The target is a UPF0033 domain-containing protein from Actinomycetes.

Target sequence: MSPPIGPVEDSDDPAPDLDARGLKCPLPVIRLARLARDLPAGTTLHVLADDPAAESDIPAWTRMRGHTVTLERRGGHTAYAVVLG

Starting nanobody, numbered sequentially rather than by an antibody scheme: QVQLVESGGGLVQPGGSLRLSCAASGRGVDKYTMNWVRQPPGKGLEWVSGILDDGSFTVYADSVEGRFTIIRDNDKKMVYLQMTSLKTEDTAVYYCAKDNPDSKSYEGLVYSEGQGTQVTVSS

Co-folded model of the target and the binder:
């Protein structure tokens, strides 16, 4: 079993589909909602955010839209994997 | 260049209702997320609500959720804020603001150069 996927200290991280670190409420969820609108069901979006409000906002949005989300807290931000429904 | 004009404010009693309007003009204004932001007396800006360009997603500050509804009509280039169950703490000047993709917070959005619209909730 491989360790969890996430940014590594000394290498080029795979770019998230939305990098919302540094953005304050409500911008992370607003930008994610706009991005998701143009994408088909079944798509997985990887999102990074560091505003604590995003940990409430993003899951609430996914429930409203029929998406699913998992999140993993990192040292300075949270990573989200959103599967579009 | 986008221009924004707010209207519809006034004096109401606690528990009352008001509908604010934001008339937007300019190229492509219907392609942007729009927001309501307010400034209570003697305080800084406080974000209130946002709505995607096509109206498909709305989001609210915790303090107003369940009481306020943001609505847009892209054919008329209007954004509205329907406010109900108003409280004295809702007293503020209200501004609408266009999203700026380069901004990091709602303070960096594109605001009108006008004075906003005053809402006063008082017994």
């Amino acid at each position: 079993m491989s360790p969890p996927i996430g940014p590594v200290e000394d290498s080029d991280d795979p770019a998230p589909d939305l990098d919302a670190r540094g953005l304050k409420c409500p911008l992370p969820v607003i930008r994610l909602a706009r991005l998701a609108r143009d994408l088909p069901a079944g798509t997985t979006l990887h999102v990074l955010a560091d505003d604590p409000a995003a940990e409430s906002d993003i899951p609430a949005w996914t429930r409203m839209r029929g998406h699913t989300v998992t999140l993993e807290r990192r040292g300075g931000h949270t990573a989200y994997a959103v599967v579009l429904g | 260049q986008v221009q924004l004009v707010e209207s519809g404010g006034g004096l109401v009693q606690p528990g009352g209702s008001l509908r604010l309007s934001c008339a937007a003009s300019g190229r492509g204004v219907d392609k942007y997320t729009m927001n309501w932001v307010r400034q209570p007396p003697g305080k800084g800006l406080e974000w209130v609500s946002g709505i995607l360009d096509d109206g498909s997603f709305t989001v609210y500050a915790d303090s107003v959720e369940g009481r306020f509804t943001i609505i847009r009509d892209n054919d008329k280039k209007m954004v509205y804020l329907q406010m109900t169950s108003l409280k004295t703490e809702d007293t503020a000047v209200y501004y609408c603001a266009k999203d700026n993709p380069d901004s990091k917070s709602y303070e960096g959005l594109v605001y009108s150069e006008g004075q906003g619209t005053q809402v006063t909730v008082s017994s």

All structures and changes in binding described here are computed predictions, and none has been checked by experiment.

## Candidate 1

Q: With K to E at position 31 in the binder's CDR1, plus N to Y at 100 and P to W at 101 in CDR3, would it hold the target more firmly?

A: No, the predicted hold is about the same, so the starting design remains the incumbent. W101 lies against target L18, R31 and L35, where proline only grazed R31. Y100 loses a faint contact with target R31, and position 31 still just brushes target R34. The extra packing brings no net gain in this combination.

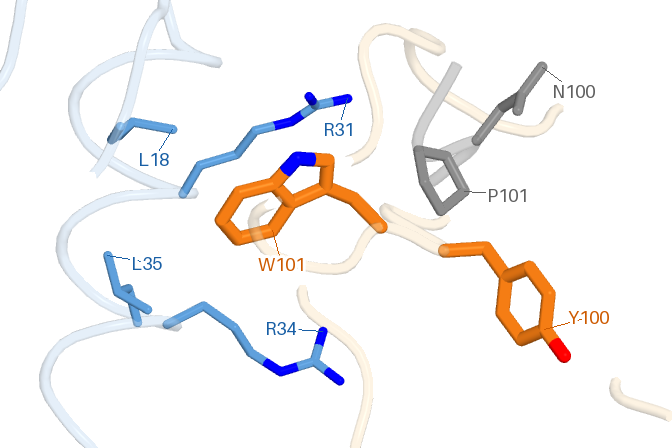
P to W at 101 and N to Y at 100, with old side chains in gray, new ones in orange, and target L18, R31, R34 and L35 in blue. These views use one predicted model apiece and draw its polar contacts as dashes; some don't hold up in repeat predictions, and the text doesn't count them.

## Candidate 2

Q: Is binding preserved, improved or reduced after L to E at position 52, N to W at 100 and K to H at 104?

A: Predicted binding is reduced, and no reliable complex emerges. In the incumbent, L52 in CDR2 rests on target A33 and R34, N100 grazes target R31, and K104 shares a backbone hydrogen bond with target K24. Replacing leucine's nonpolar surface with a charge may hurt, but the three effects cannot be separated.

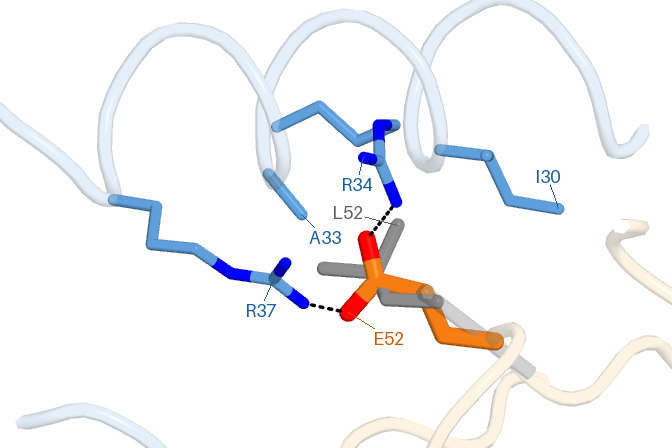
L to E at 52, beside target I30, A33, R34 and R37.

## Candidate 3

Q: Could you say whether F to Q at position 57 in CDR2, with S to D at 103 in CDR3, is favourable?

A: Yes, the predicted gain is large, and this becomes the incumbent. F57 covered target V29, I30, A33, W61 and M64. In a shifted pose, Q57 meets target A33, W61 and R65 and hydrogen bonds to W61. Binder T58 replaces S56 as the hydrogen-bonding partner of target R65, and binder L52 reaches target R37. Position 103 stays peripheral. The new polar network plausibly helps, though neither substitution is tested alone.

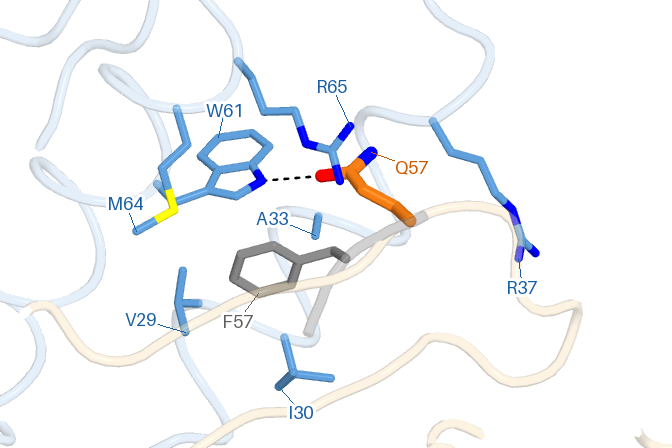
F to Q at 57, with target residues including A33, W61 and R65.

## Candidate 4

Q: Would Q to Y at position 57 give the binder a firmer hold?

A: No, the predicted hold is weaker, and Q57 stays. Tyrosine covers the hydrophobic patch that phenylalanine did, but gives up the hydrogen bond to target W61. Binder T58 loses its bonds to target R65, which returns to binder S56. In this setting, the ring apparently does not make up for the lost polar network.

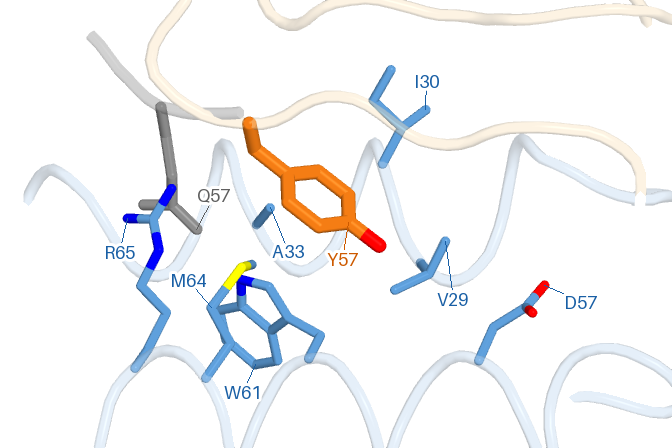
Q to Y at 57, near target V29, I30, A33, W61, M64 and R65.

## Candidate 5

Q: What happens to binding after N to I at position 35, just past CDR1, and P to A at 101?

A: It is predicted to fall. I35 settles against target I30, which asparagine only skimmed, but A101 loses proline's packing against target R31 and R34. The backbone bond between binder E107 and target K24 also disappears. A more flexible CDR3 could be responsible, though isoleucine may contribute.

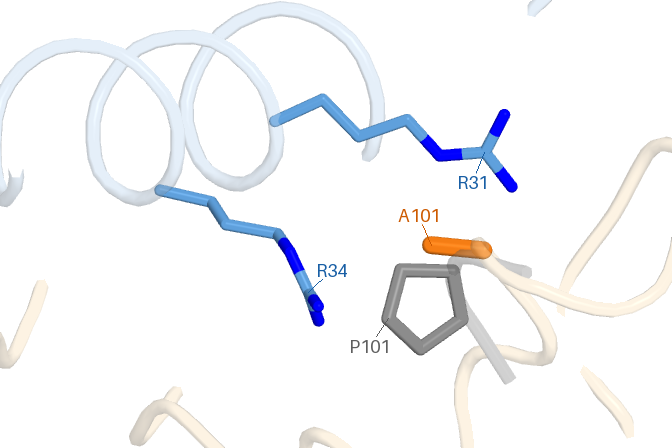
P to A at 101, beside target R31 and R34.

## Candidate 6

Q: Is it favourable to combine D to W at position 102, G to Y at 108 and L to Y at 109?

A: No, it is predicted to be strongly unfavourable, with no dependable placement of the binder. In the incumbent, D102 forms a salt bridge with target R34, G108 lies near target L27, and L109 rests on target P26. Three large rings remove that charge pair and may crowd or reshape CDR3.

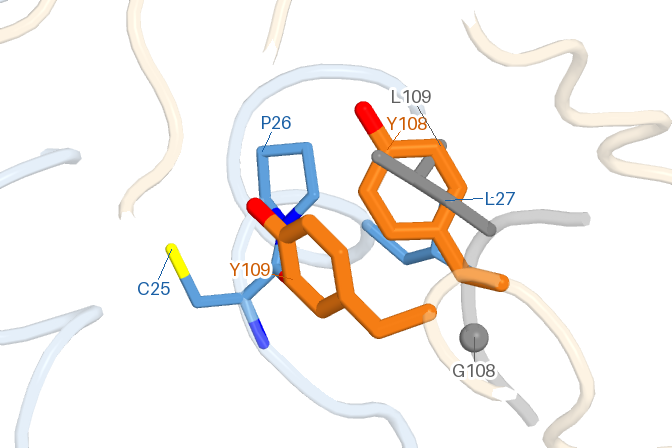
G to Y at 108 and L to Y at 109, laid onto the incumbent's pose near target C25, P26 and L27.

## Candidate 7

Q: Would the binder grip more firmly with N to W at position 35 alone?

A: No, the modelled grip is far weaker. N35 makes only glancing contact with target P26 and I30, and the tryptophan variant has no trustworthy bound structure. Its bulk may be hard to accommodate with the rest of this incumbent unchanged.

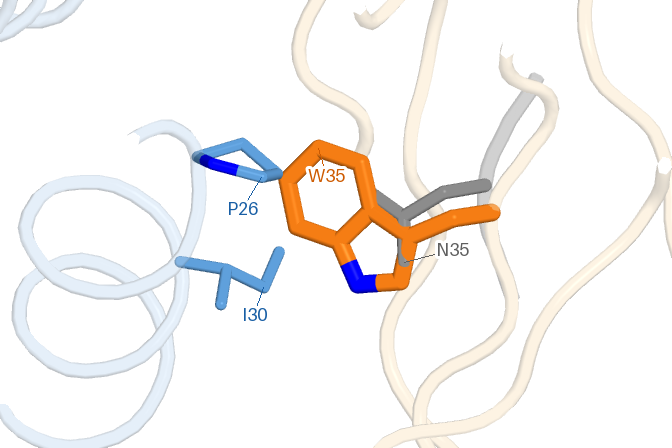
N to W at 35, beside target P26 and I30.

## Candidate 8

Q: Does G to L at position 50, at the edge of CDR2, preserve, improve or reduce binding?

A: It sharply reduces predicted binding. Leucine presses against target I30, which glycine hardly reached, but binder V59 loses its own contact there and binder T58 loses its hydrogen bonds to target R65. The added side chain seems to make its contact at its neighbours' expense.

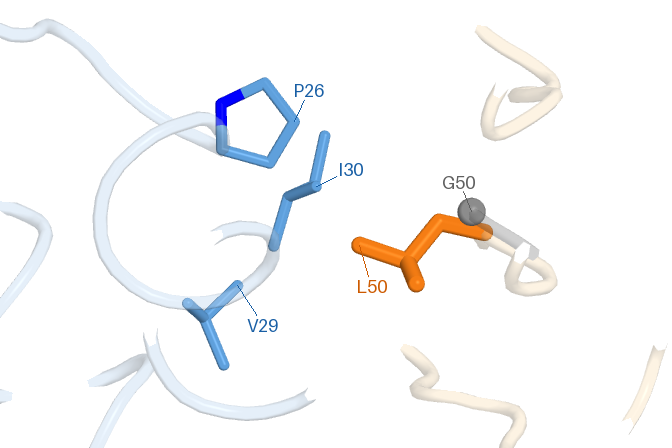
G to L at 50, beside target P26, V29 and I30.

## Candidate 9

Q: Could you say whether Y to M at position 106 in CDR3 is favourable?

A: Yes, it is predicted to help, and M106 joins the incumbent. Like tyrosine, methionine only skims target L23 and L27, adding a faint contact with R31. The clearer gains are nearby, where binder E107 meets target L23 and binder L109 meets target L27. A slimmer, flexible side chain may let the loop settle closer.

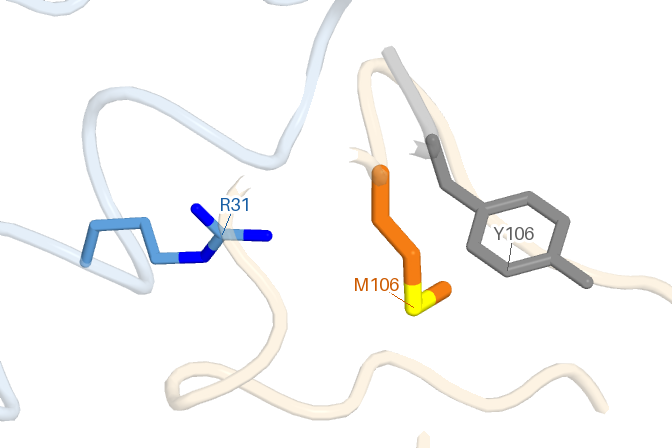
Y to M at 106, with target R31.

## Candidate 10

Q: Would T to R at position 33 in CDR1, with L to N at 109, tighten the hold?

A: No, the expected hold is much weaker, and the binder's placement becomes uncertain. T33 rested against target I30, and L109 against target P26 and L27. These nonpolar partners probably suit neither a long charged side chain nor a polar amide, though either substitution could dominate.

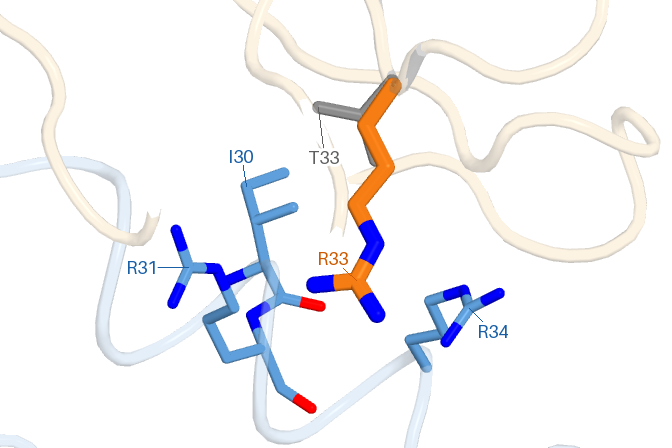
T to R at 33, laid onto the incumbent's pose near target I30, R31 and R34.

## Candidate 11

Q: Is binding preserved, improved or reduced after D to E at position 53 and D to Y at 102?

A: It is preserved in the prediction, and the incumbent stays. E53 keeps the salt bridges to target R34 and R37, suggesting that charge matters more than length there. Y102 trades a salt bridge with target R34 for a hydrogen bond and packing on the same residue. Some packing elsewhere is lost without a clear net cost.

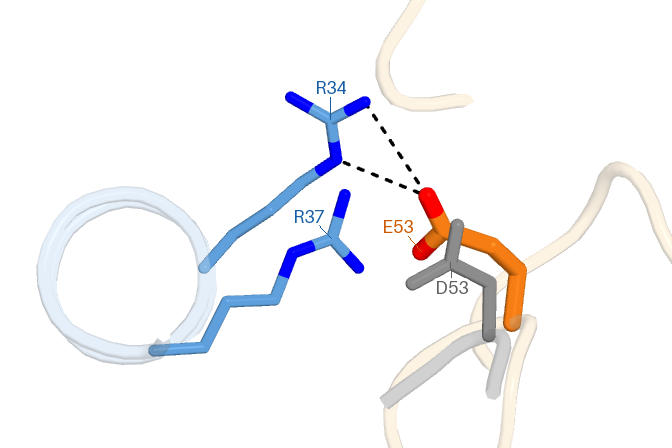
D to E at 53, beside target R34 and R37.

## Candidate 12

Q: Are Q to Y at position 57, P to E at 101 and D to L at 103 favourable together?

A: No, they are computed to be very unfavourable. The pose shifts, Y57 exchanges glutamine's hydrogen bonds for the hydrophobic patch, and binder T58 loses its bonds to target R65. E101 has a backbone hydrogen bond with target R34 in place of proline's packing. L103 engages target R31, R34 and L35, where aspartate only grazed R31. These new contacts apparently fail to repay the losses.

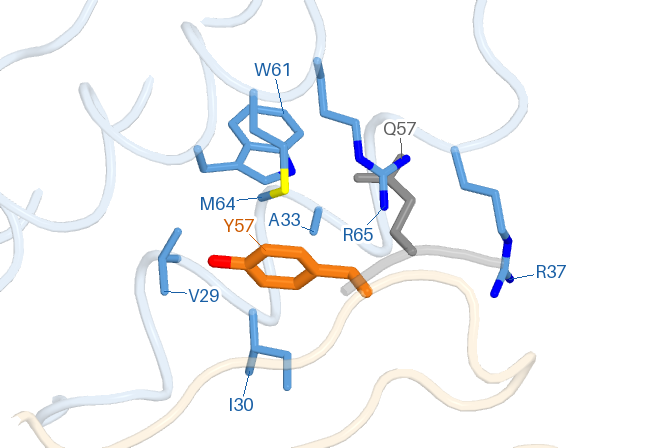
Q to Y at 57, with target residues including I30, W61, M64 and R65.

## Candidate 13

Q: Would the binder hold on more firmly with Q to F at position 57 and P to E at 101?

A: No, far less firmly by prediction, and no convincing complex forms. Phenylalanine cannot supply the side-chain hydrogen bonding of Q57, which bonded to target W61 and R65. Glutamate removes the proline ring that rested on target R34 and may have stiffened CDR3. Either loss could matter.

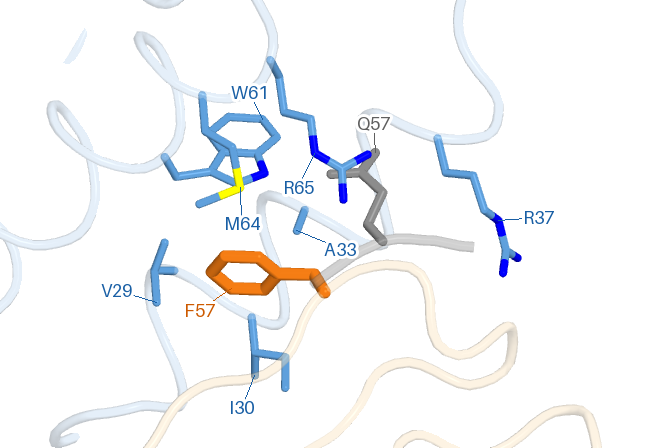
Q to F at 57, near target V29, I30, A33, W61 and R65.

## Candidate 14

Q: How does binding respond to Q to R at position 57, T to V at 58 and L to F at 109?

A: It is predicted to drop steeply, leaving the bound arrangement unclear. Binder Q57 and T58 both hydrogen bonded to target R65. Arginine may repel that residue, and valine lacks threonine's hydroxyl. Phenylalanine also adds bulk where L109 met target P26 and L27, so no single cause stands out.

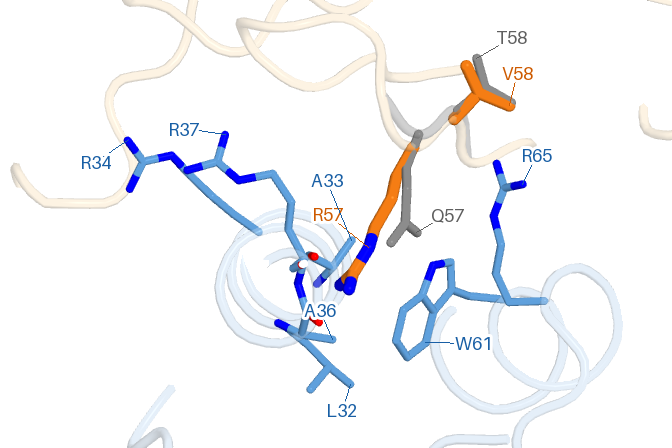
Q to R at 57 and T to V at 58, near target A33, R37, W61 and R65.

## Candidate 15

Q: Could you say whether N to W at position 35, Q to Y at 57 and D to L at 103 make a favourable set?

A: Yes, predicted binding improves, and all three enter the incumbent. In a shifted pose, W35 lies against target P26, L27 and I30, a surface asparagine scarcely reached. Y57 covers target V29, I30, A33, W61 and M64, while position 103 moves from the edge of target R31 onto L27. Binder N100 gains a backbone hydrogen bond with target R31, although binder T33 leaves target I30 and binder T58 loses its bonds to target R65.

W35 and Y57 each lowered predicted binding alone, and Y57 with L103 fared poorly alongside E101. The substitutions therefore seem to depend on their surroundings, which now include M106. Perhaps the new pose makes room for tryptophan.

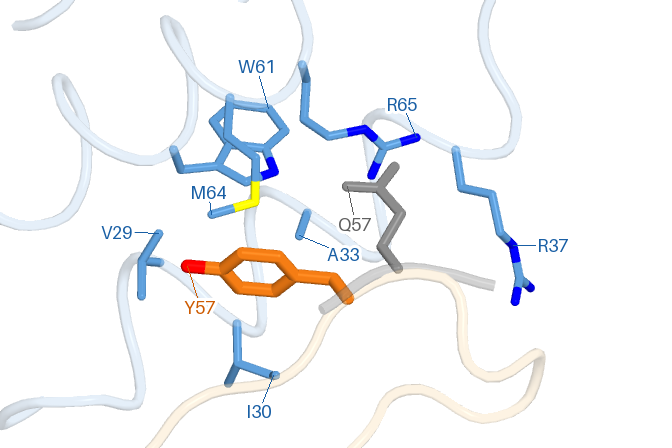
Q to Y at 57, among target V29, I30, A33, W61 and M64.

## Candidate 16

Q: Would P to M at position 101 strengthen the grip?

A: No, the predicted grip is far weaker. Methionine makes fuller contact with target R31 than proline did, but binder N100 loses its backbone bond to that residue, and binder V59 leaves target I30. This suggests that proline's value here lies in shaping the loop.

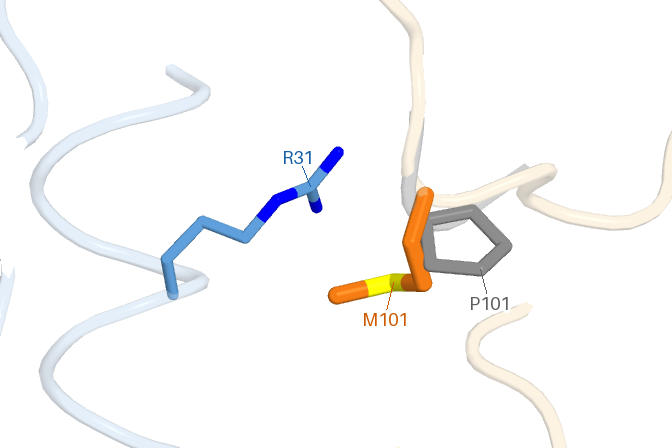
P to M at 101, beside target R31.

## Candidate 17

Q: Is binding preserved, improved or reduced after D to S at position 99, near the start of CDR3?

A: It is greatly reduced in the prediction, with no reliable pose. D99 forms a salt bridge with target R31 that a short, neutral serine cannot replace. As this is the only substitution, that charge pair is probably an important anchor.

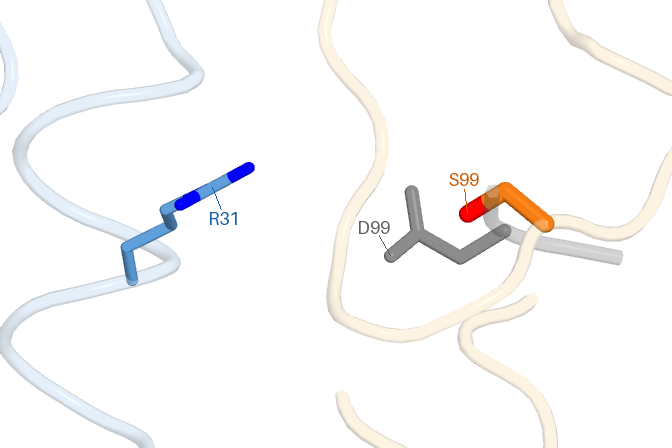
D to S at 99, beside target R31.

## Candidate 18

Q: Is M to Y at position 106, restoring the starting residue, a favourable change?

A: No, it is predicted to be strongly unfavourable. In the incumbent's pose, M106 nestles against target P26 and L27, whereas tyrosine only brushes target C25 and L27. As in candidate 9, a flexible chain seems to fit this spot better than a rigid ring.

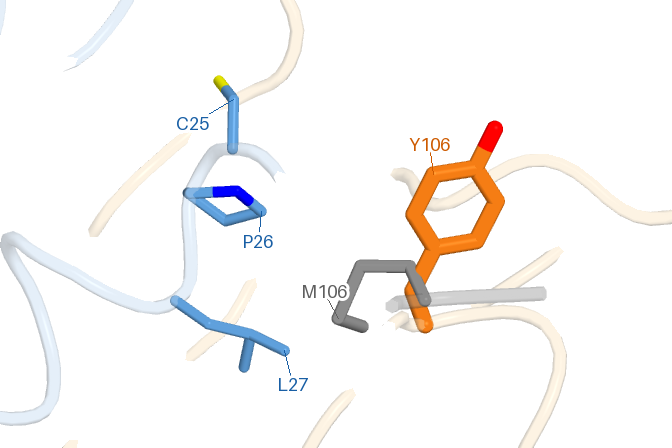
M to Y at 106, beside target C25, P26 and L27.

## Candidate 19

Q: Would the binder hold more firmly with K to F at position 104 in CDR3?

A: No, the computed hold is weaker, and K104 stays. Both side chains lie against target L23, and both designs keep the backbone hydrogen bond with target K24. The contacts do not explain the difference.

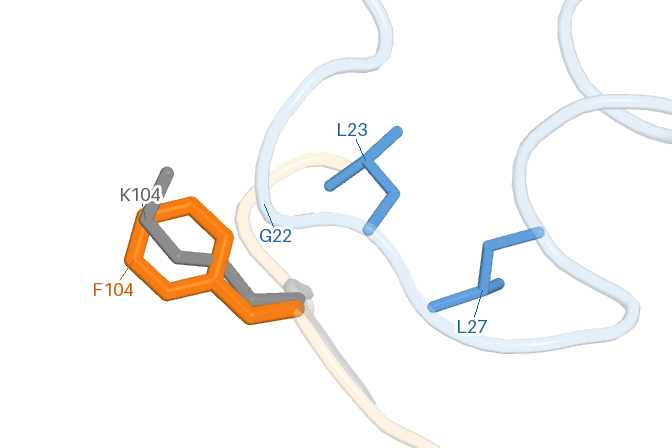
K to F at 104, beside target G22, L23 and L27.

## The final design

The best design is candidate 15, which is predicted to bind far better than the start and has a confidently modelled interface. Its net substitutions are N to W at position 35, F to Y at 57, S to L at 103 and Y to M at 106.

Final sequence: QVQLVESGGGLVQPGGSLRLSCAASGRGVDKYTMWWVRQPPGKGLEWVSGILDDGSYTVYADSVEGRFTIIRDNDKKMVYLQMTSLKTEDTAVYYCAKDNPDLKSMEGLVYSEGQGTQVTVSS

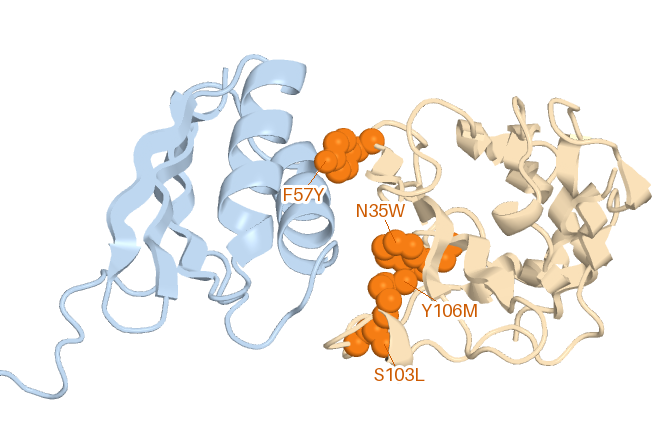
The final complex, with the target in pale blue, the binder in pale orange and side chains that differ from the start as orange spheres.

## What this target wants from a binder

The predictions favour nonpolar cover over two adjoining surfaces. Binder W35, W47, V59, L103 and M106 surround target P26, L27 and I30. Binder Y57 spans target V29, I30, A33, W61 and M64, with binder L52 alongside. W35, Y57 and L103 are supported only as a set. With N35 in place, the predictions prefer Q57, which joins T58 in hydrogen bonding to the target around W61 and R65.

They also favour acidic partners for the target's arginines. Binder D99 pairs with target R31, binder D53 with target R34 and R37, and binder D54 with target R37. Glutamate appears tolerable at 53. In CDR3, the preferred residues are proline at 101, flexible methionine at 106, and lysine at 104, whose backbone bonds to target K24.

The modelled results argue against removing the charge at 99, putting leucine at 50, or placing the tested aromatic rings at 104 and 106. Less directly, they warn against charged or more polar replacements at the packing positions 33, 52 and 109, and against loading 102, 108 and 109 with rings together. An added contact is no assurance of stronger predicted binding when it costs neighbouring residues theirs.